Binder edits against a PPC domain-containing protein from Flavobacteriales

Target sequence: MVSVQDKASIVESLSDFVNNQHIQAGEVTGIGAVNEATLRFFTPSTKSYVDKTFKEQMEVTNISGNVSEVEGKPMLHLHITLGREDYTALAGHLLDAKIRGAAEFIFYPLNTKVVKTKNEEVGLNFYDFEK

Starting binder sequence: SREAEARRLASLIAERAEEQGLNVAVLVLYGEGAVTRDRDGRSRESSLEERIAFRREILADPEVRRAIERVMQ

A model of the two together, with the target as the first chain:
Amino acid sequence: MVSVQDKASIVESLSDFVNNQHIQAGEVTGIGAVNEATLRFFTPSTKSYVDKTFKEQMEVTNISGNVSEVEGKPMLHLHITLGREDYTALAGHLLDAKIRGAAEFIFYPLNTKVVKTKNEEVGLNFYDFEK
Amino acid sequence: SREAEARRLASLIAERAEEQGLNVAVLVLYGEGAVTRDRDGRSRESSLEERIAFRREILADPEVRRAIERVMQ
């Protein structure tokens, strides 16, 4: 049995791309097909995450997000909408997904550095225009 | 080949952006491979309205849709 799972990480591939293109700020959109996705939910009251991995073939109807600088490095912040075989949808903050088929992404670079720093009171990274 | 189809898809998207004067960079992933089209640093930055319109047009473009299907093969 030949594995049909493509093992290409979307987030790793996007990270490599923004580094190679020297994109430190901008927006990204994309579509594609995956057979694995991990989504994250942040609970503000406890400052904790709940992560869940879905292992099934799904259509990426939308990835959207941005690139900013966090601690001197480009950081992707991505949200995803996934269509399942039964035509129900999953959506949320994307940690990673694995291509099974193809995906395409369009980046809209900005010329200005955009920085986020962690707000310890909230537990999230916020835009920091002072840096 | 899937690489050739991916390169055509990336070129189509970039050509459509150039027609509108938009500064984009394109990444197409296909199985274990990837194709890129570099950004044009001389193009103007896009507005939110332009990005929304461009994405809608590109996803509805029959030529782009056929190119996506070919990459999936």
């Amino acid at each position: 049995m030949v594995s049909v799972q493509d093992k290409a990480s979307i987030v790793e591939s996007l990270s490599d791309f923004v580094n190679n293109q020297h994109i430190q700020a901008g927006e990204v959109t994309g579509i594609g097909a995956v057979n694995e996705a991990t989504l994250r939910f942040f609970t503000p009251s406890t400052k904790s995450y709940v992560d869940k991995t879905f292992k099934e073939q799904m259509e990426v109807t939308n990835i959207s997000g941005n690139v900013s600088e966090v601690e001197g490095k480009p950081m992707l912040h991505l949200h995803i909408t996934l269509g399942r075989e039964d035509y129900t949808a999953l959506a949320g903050h994307l940690l990673d997904a694995k291509i099974r088929g193809a995906a395409e992404f369009i980046f809209y670079p900005l010329n200005t550095k955009v920085v986020k720093t962690k707000n310890e009171e909230v537990g999230l990274n916020f835009y920091d225009f002072e840096k | 080949s899937r690489e050739a189809e991916a390169r055509r898809l990336a070129s189509l998207i970039a050509e459509r952006a150039e027609e509108q004067g938009l500064n984009v960079a394109v990444l197409v992933l296909y199985g274990e491979g990837a194709v890129t089209r570099d950004r044009d640093g001389r193009s103007r930055e896009s507005s939110l309205e332009e990005r929304i319109a461009f994405r809608r047009e590109i996803l509805a473009d029959p030529e782009v849709r056929r190119a996506i299907e070919r990459v999936m093969q």

The site centers on the target strand from A102 to Y108. The binder's first strand pairs with it backbone to backbone, while side chains from that strand reach a hydrophobic patch around target L14, F17 and F105. The binder's helices cover target E104, I106 and Y108, and its loops approach target Q21 and P109 to N111. All structures here are models, and every gain or loss in binding is computed rather than measured. Each round edits the best design so far and is compared with it.

Round 1. What does A25P, in the binder's first strand, do?

Prediction: It weakens binding greatly, and no reliable complex emerges. Binder A25 rests against target F17 and forms a backbone hydrogen bond with target F107. Proline lacks an amide hydrogen and fits poorly within a sheet, so it probably disrupts the strand pairing.

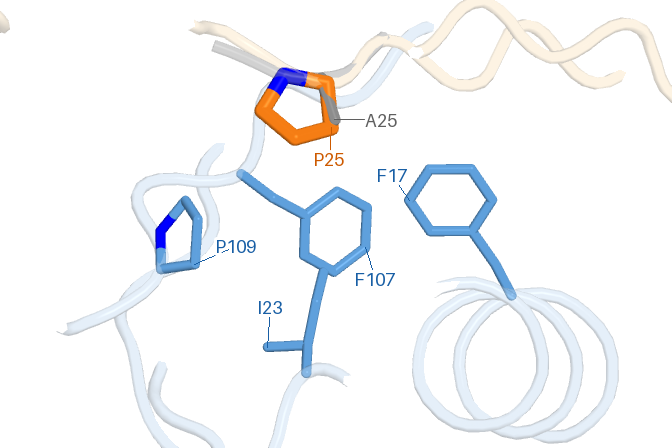
A25P near target F17, I23, F107 and P109; close-ups show the old side chain in gray, the new in orange and target residues in blue. Each close-up shows one of several predicted models, with close polar atoms joined by dashes; the description keeps to bonds found in a majority of the models.

Round 2. How does I68K, in the third helix, fare?

Prediction: The variant binds worse. Binder I68 lies against target E104; lysine keeps that contact, adds a salt bridge to it and reaches target I31. However, binder V71 loses its packing with target A102. The charge pair may not repay the cost of partly burying a lysine and disturbing nearby packing.

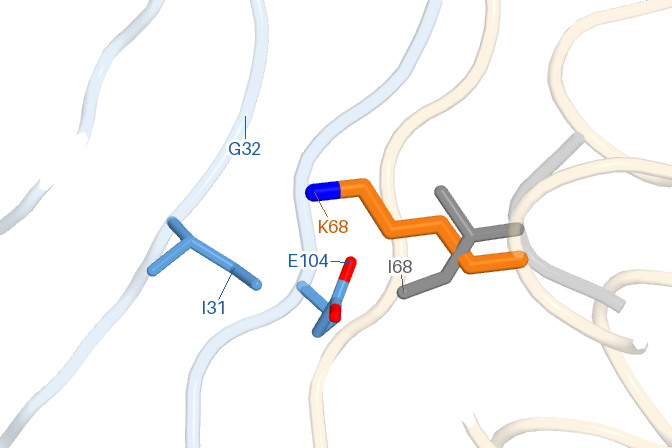
I68K with target I31, G32 and E104.

Round 3. What follows from I13K+N23S+S46L?

Prediction: The effect is strongly negative, leaving the binder's placement uncertain. Binder I13, in the first helix, meets target I106, whereas loop residues N23 and S46 only graze the target around Y108. A charge in place of a hydrophobic contact is a plausible cause, but the edits are not separated.

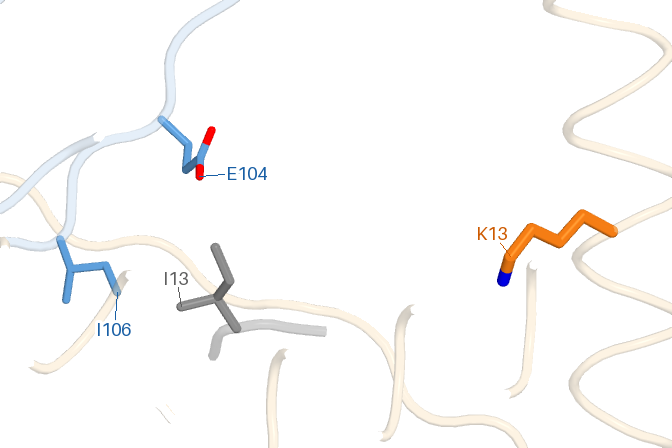
I13K with target E104 and I106, the variant overlaid on the earlier design's pose.

Round 4. What happens with A25W, in the first strand?

Prediction: It underperforms in silico. Tryptophan retains alanine's contact with target F17 and backbone bond to target F107, and adds packing with target I23 and F107. Meanwhile, binder D38 loses its hydrogen bond to target Q21. The large ring may crowd this corner, offsetting the extra hydrophobic contact.

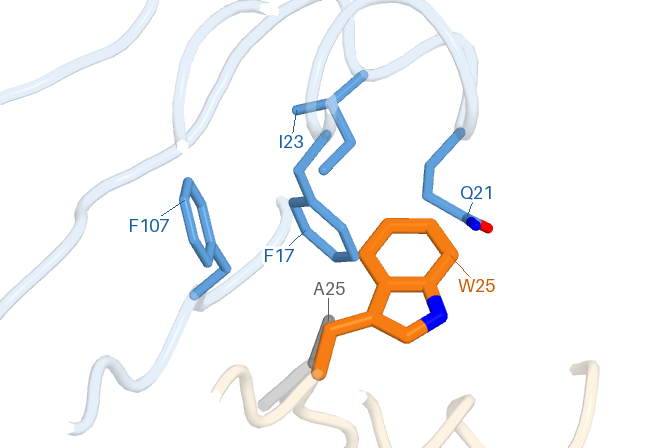
A25W with target F17, Q21, I23 and F107.

Round 5. What is the effect of the loop edit S46R?

Prediction: Binding is much weaker, with no dependable pose. Binder S46 only brushes target Y108, so its contacts do not explain the loss. A small residue may be needed for the local fold, which would also fit the result of the variant containing S46L.

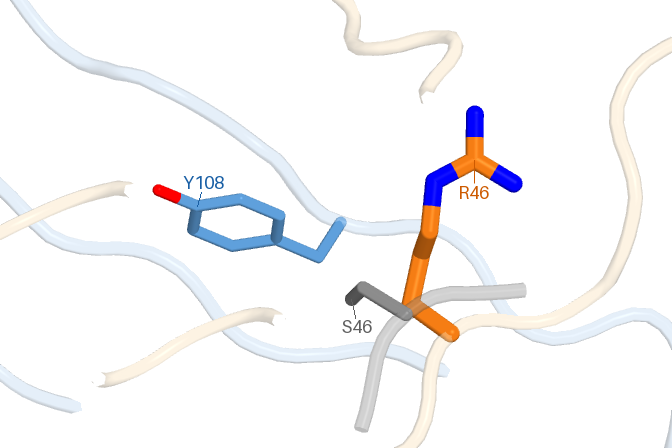
S46R with target Y108.

Round 6. How does A25F+L29M+R51A compare?

Prediction: This variant binds far worse, and its complex cannot be modelled with confidence. Besides enlarging binder A25, it replaces L29, a strand residue nestled against target S13, I99 and F105. It also removes R51, which reaches from the second helix to form a salt bridge with target E27 and lie against target Y108. Any of these changes could contribute.

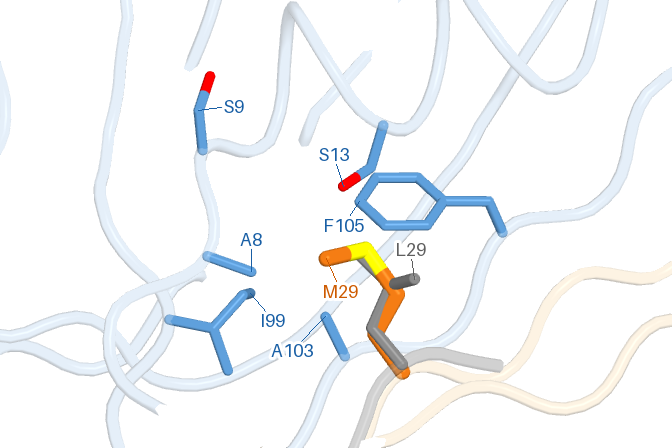
L29M with target A8, S9, S13, I99, A103 and F105.

Round 7. What does N23W+A25L+V28Y do?

Prediction: It weakens binding sharply, and no convincing arrangement is found. Binder N23 skims target F107 to P109, A25 sits against target F17, and V28 lightly touches target A103 and E104. Each edit adds bulk in or beside the pairing strand, so crowding is a reasonable guess, though no single edit can be blamed.

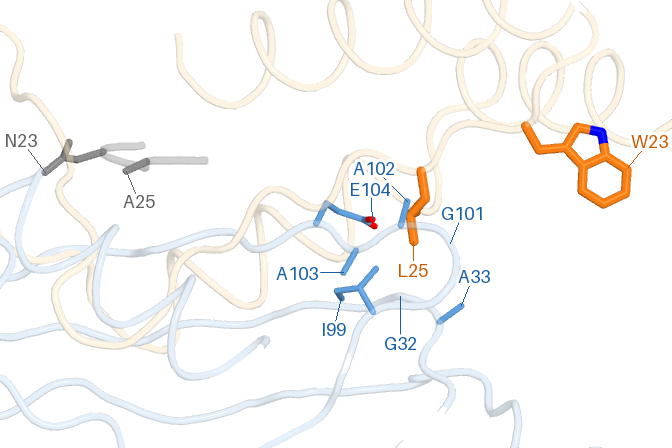
A25L and N23W, overlaid on the earlier design's pose, with target G32, A33, I99 and G101 to E104 drawn.

Round 8. How does L9H, in the first helix, fare?

Prediction: The effect is large and negative, and the binder has no well-defined position. Binder L9 lies against target E104. Although glutamate is charged, its side chain has a nonpolar stem that leucine can cover. A flat, polar histidine probably fits this space poorly or unsettles the binder's own packing.

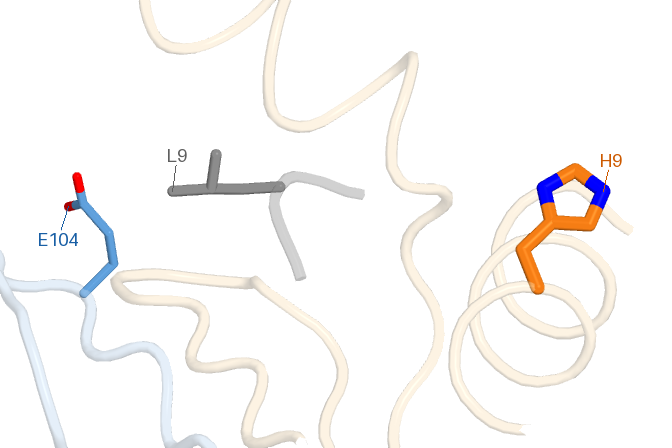
L9H with target E104, the variant overlaid on the earlier design's pose.

Round 9. What comes of N23D+D38P+F54M?

Prediction: The combination underperforms in silico. Binder position 23 remains peripheral, while proline at loop position 38 gives up the hydrogen bond to target Q21. In the second helix, F54 spans target I106 and Y108, but methionine keeps only Y108. Binder R55 also loses its hydrogen bond to target T29. These losses may outweigh new packing by binder V28 and R51, but the edits' shares are unknown.

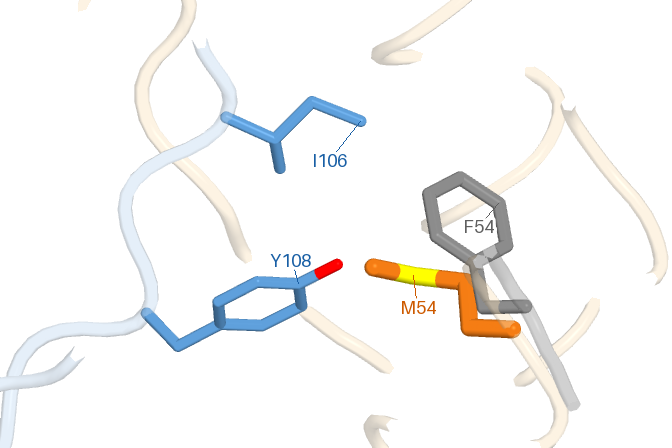
F54M with target I106 and Y108.

Round 10. What is the effect of Y30F, in the first strand?

Prediction: Binding weakens. Binder Y30 makes only glancing contact with target G101 and A102, and phenylalanine does much the same, also grazing target I99. The contacts offer no clear explanation; the missing hydroxyl may matter for the binder's own structure or its exposure to water.

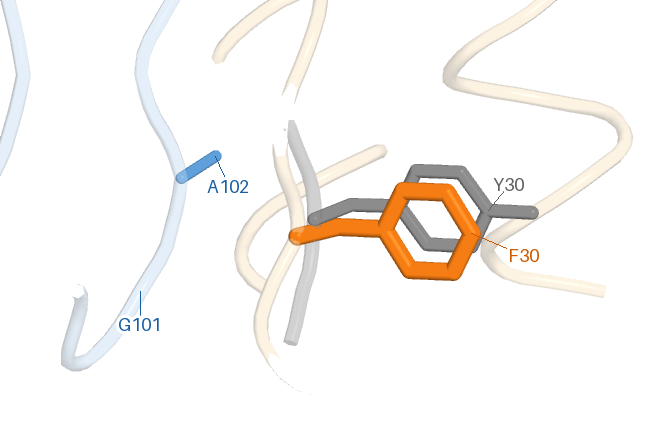
Y30F with target G101 and A102.

Round 11. How does N23E+F54W+I68L compare?

Prediction: It binds worse. Binder E23 stays at the margin, W54 covers target I106 and Y108 as phenylalanine does, and L68 keeps target E104 while adding target I31. No contact is evidently lost, so the cause is unclear. As with I68K, reaching target I31 comes without an overall gain.

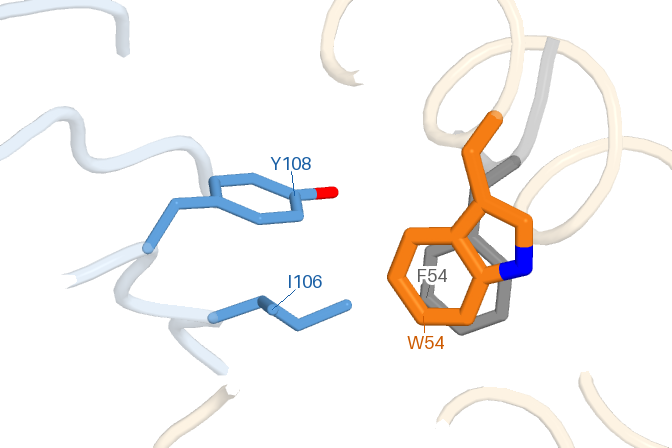
F54W with target I106 and Y108.

Round 12. What happens with V71A, in the third helix?

Prediction: The effect is negative. Valine at binder position 71 sits against target A102, which alanine scarcely reaches, and binder I68 loses its packing with target E104. New contacts from binder V28 to target E104 and binder E32 to target D6 apparently do not compensate. Valine's bulk probably helps seat this helix.

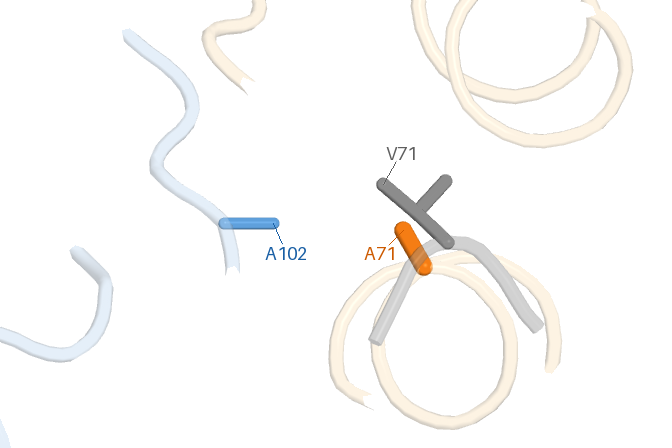
V71A with target A102.

Round 13. What does the loop edit E45D do?

Prediction: It strengthens binding, and the variant becomes the best design so far. Binder E45 touches target L110 and N111 and hydrogen-bonds to the N111 backbone. Aspartate preserves all this and adds a hydrogen bond to the N111 side chain. Being shorter and less flexible, it probably holds its polar group in a more suitable place.

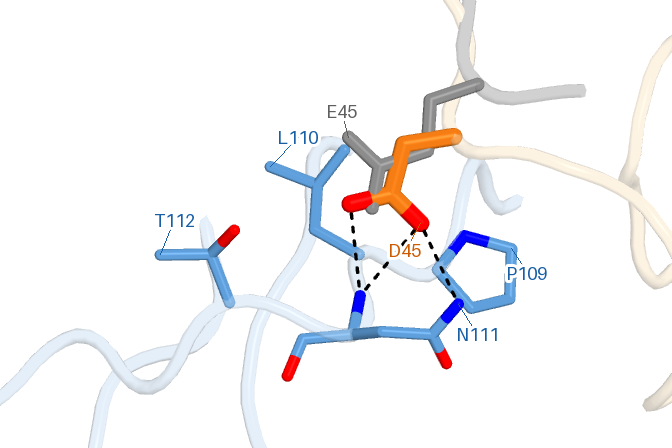
E45D with target P109, L110, N111 and T112.

Round 14. With E45D carried forward, how does N23D+R42L+D45N fare?

Prediction: It outperforms its parent in silico and becomes the best design so far. Binder N45 keeps the hydrogen bonds to target N111 and the packing with target L110, though it no longer packs against N111. Binder R42 has no consistent target contact, whereas L42 bonds to target N111 through its backbone. Binder R39 and the S43 backbone also gain hydrogen bonds to target N111, while R39 loses one to the target H22 backbone. Binder D23 remains peripheral. The loop seems to settle around target N111, but no edit can be credited alone, and N23D also appears in the weaker variant of round 9.

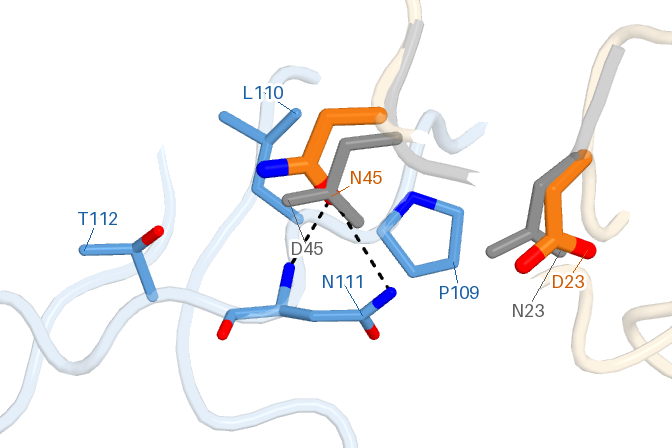
D45N and N23D, with target P109, L110, N111 and T112 drawn.

Round 15. With those edits retained, what follows from D38I?

Prediction: The variant binds worse. Isoleucine still touches target Q21 but cannot make aspartate's hydrogen bond. Binder L42 gains packing with target P109 as R39 loses it, and both R39 and S43 lose their bonds to target N111. Binder D38 may therefore anchor the loop, consistent with the weaker variant containing D38P.

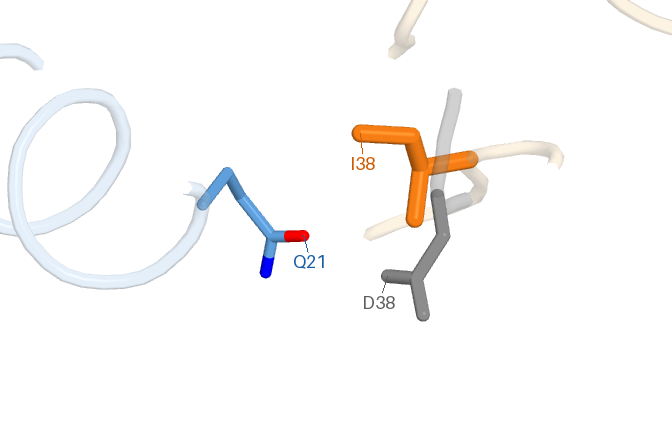
D38I with target Q21.

Round 16. What is the effect of L27W+R39T+R55W?

Prediction: Binding drops steeply, and the model gives no trustworthy pose. Binder L27 fits against target L14, F17 and F105 from the middle of the paired strand. Binder R39 engages target Q21, P109 and N111, and R55, in the second helix, hydrogen-bonds to target T29 and N62. Crowding at position 27 and loss of the arginines' polar contacts are both plausible causes.

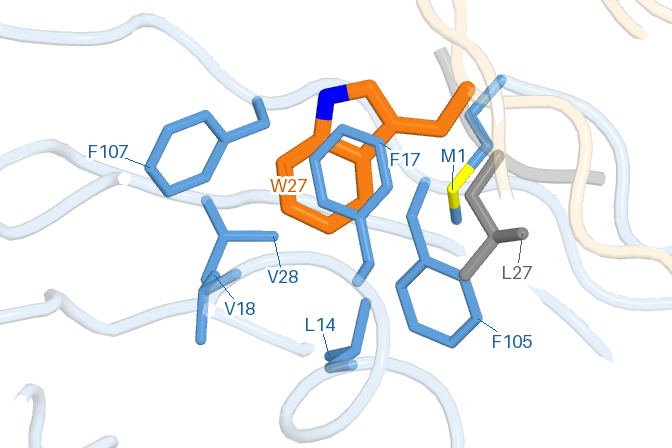
L27W with target M1, L14, F17, V18, V28, F105 and F107.

Round 17. How does L27E+R37K+F54W compare?

Prediction: It binds much worse, with no clear docking arrangement. Binder R37, in the second strand, only skims target F17, and F54 covers target I106 and Y108. The likeliest culprit is L27E, which would bury a charge among target L14, F17 and F105. That remains an inference, especially since F54W is also part of the weaker variant in round 11.

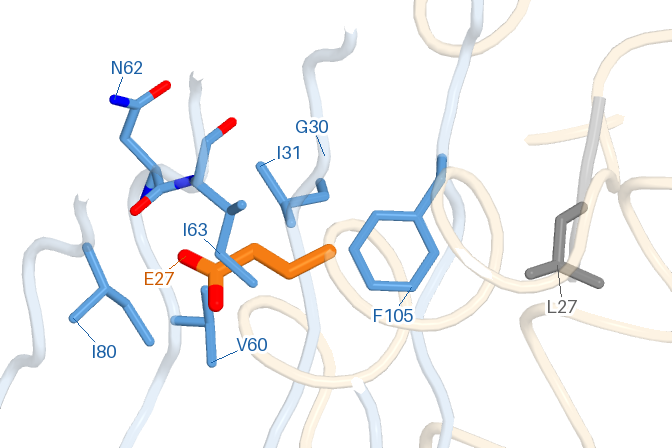
L27E overlaid on the earlier design's pose, with target G30, I31, V60, N62, I63, I80 and F105 drawn.

The best design overall comes from round 14 and differs from the start by N23D+R42L+E45N. It is predicted to bind far better than the starting binder, and its interface is modelled with confidence.

Final binder sequence: SREAEARRLASLIAERAEEQGLDVAVLVLYGEGAVTRDRDGLSRNSSLEERIAFRREILADPEVRRAIERVMQ

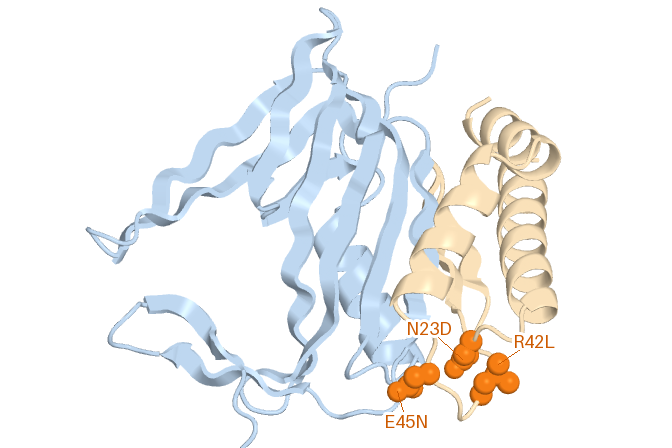
The final complex, with the target in pale blue, the binder in pale orange and side chains that differ from the start as orange spheres.

For this target, the predictions favor an intact binder strand, with backbone bonds from positions 25, 27, 29 and 31 to target F107, F105, A103 and G101. They favor small alanine at binder position 25 and leucines at 27 and 29 against the hydrophobic patch. On the helices, they favor keeping nonpolar L9, I13, F54, I68 and V71 over target A102, E104, I106 and Y108, with R51 facing target E27 and R55 facing target T29 and N62. Several of these preferences rest only on combined edits.

The predicted gains come with changes around the polar rim. There, the models favor a short hydrogen-bonding side chain, aspartate or asparagine, at binder position 45, a loop that gathers around target N111, and D38 bonded to target Q21. They argue against proline or added bulk in the pairing strand, polar or charged replacements for nonpolar contacts, shrinking binder V71, enlarging S46 and removing the hydroxyl of Y30.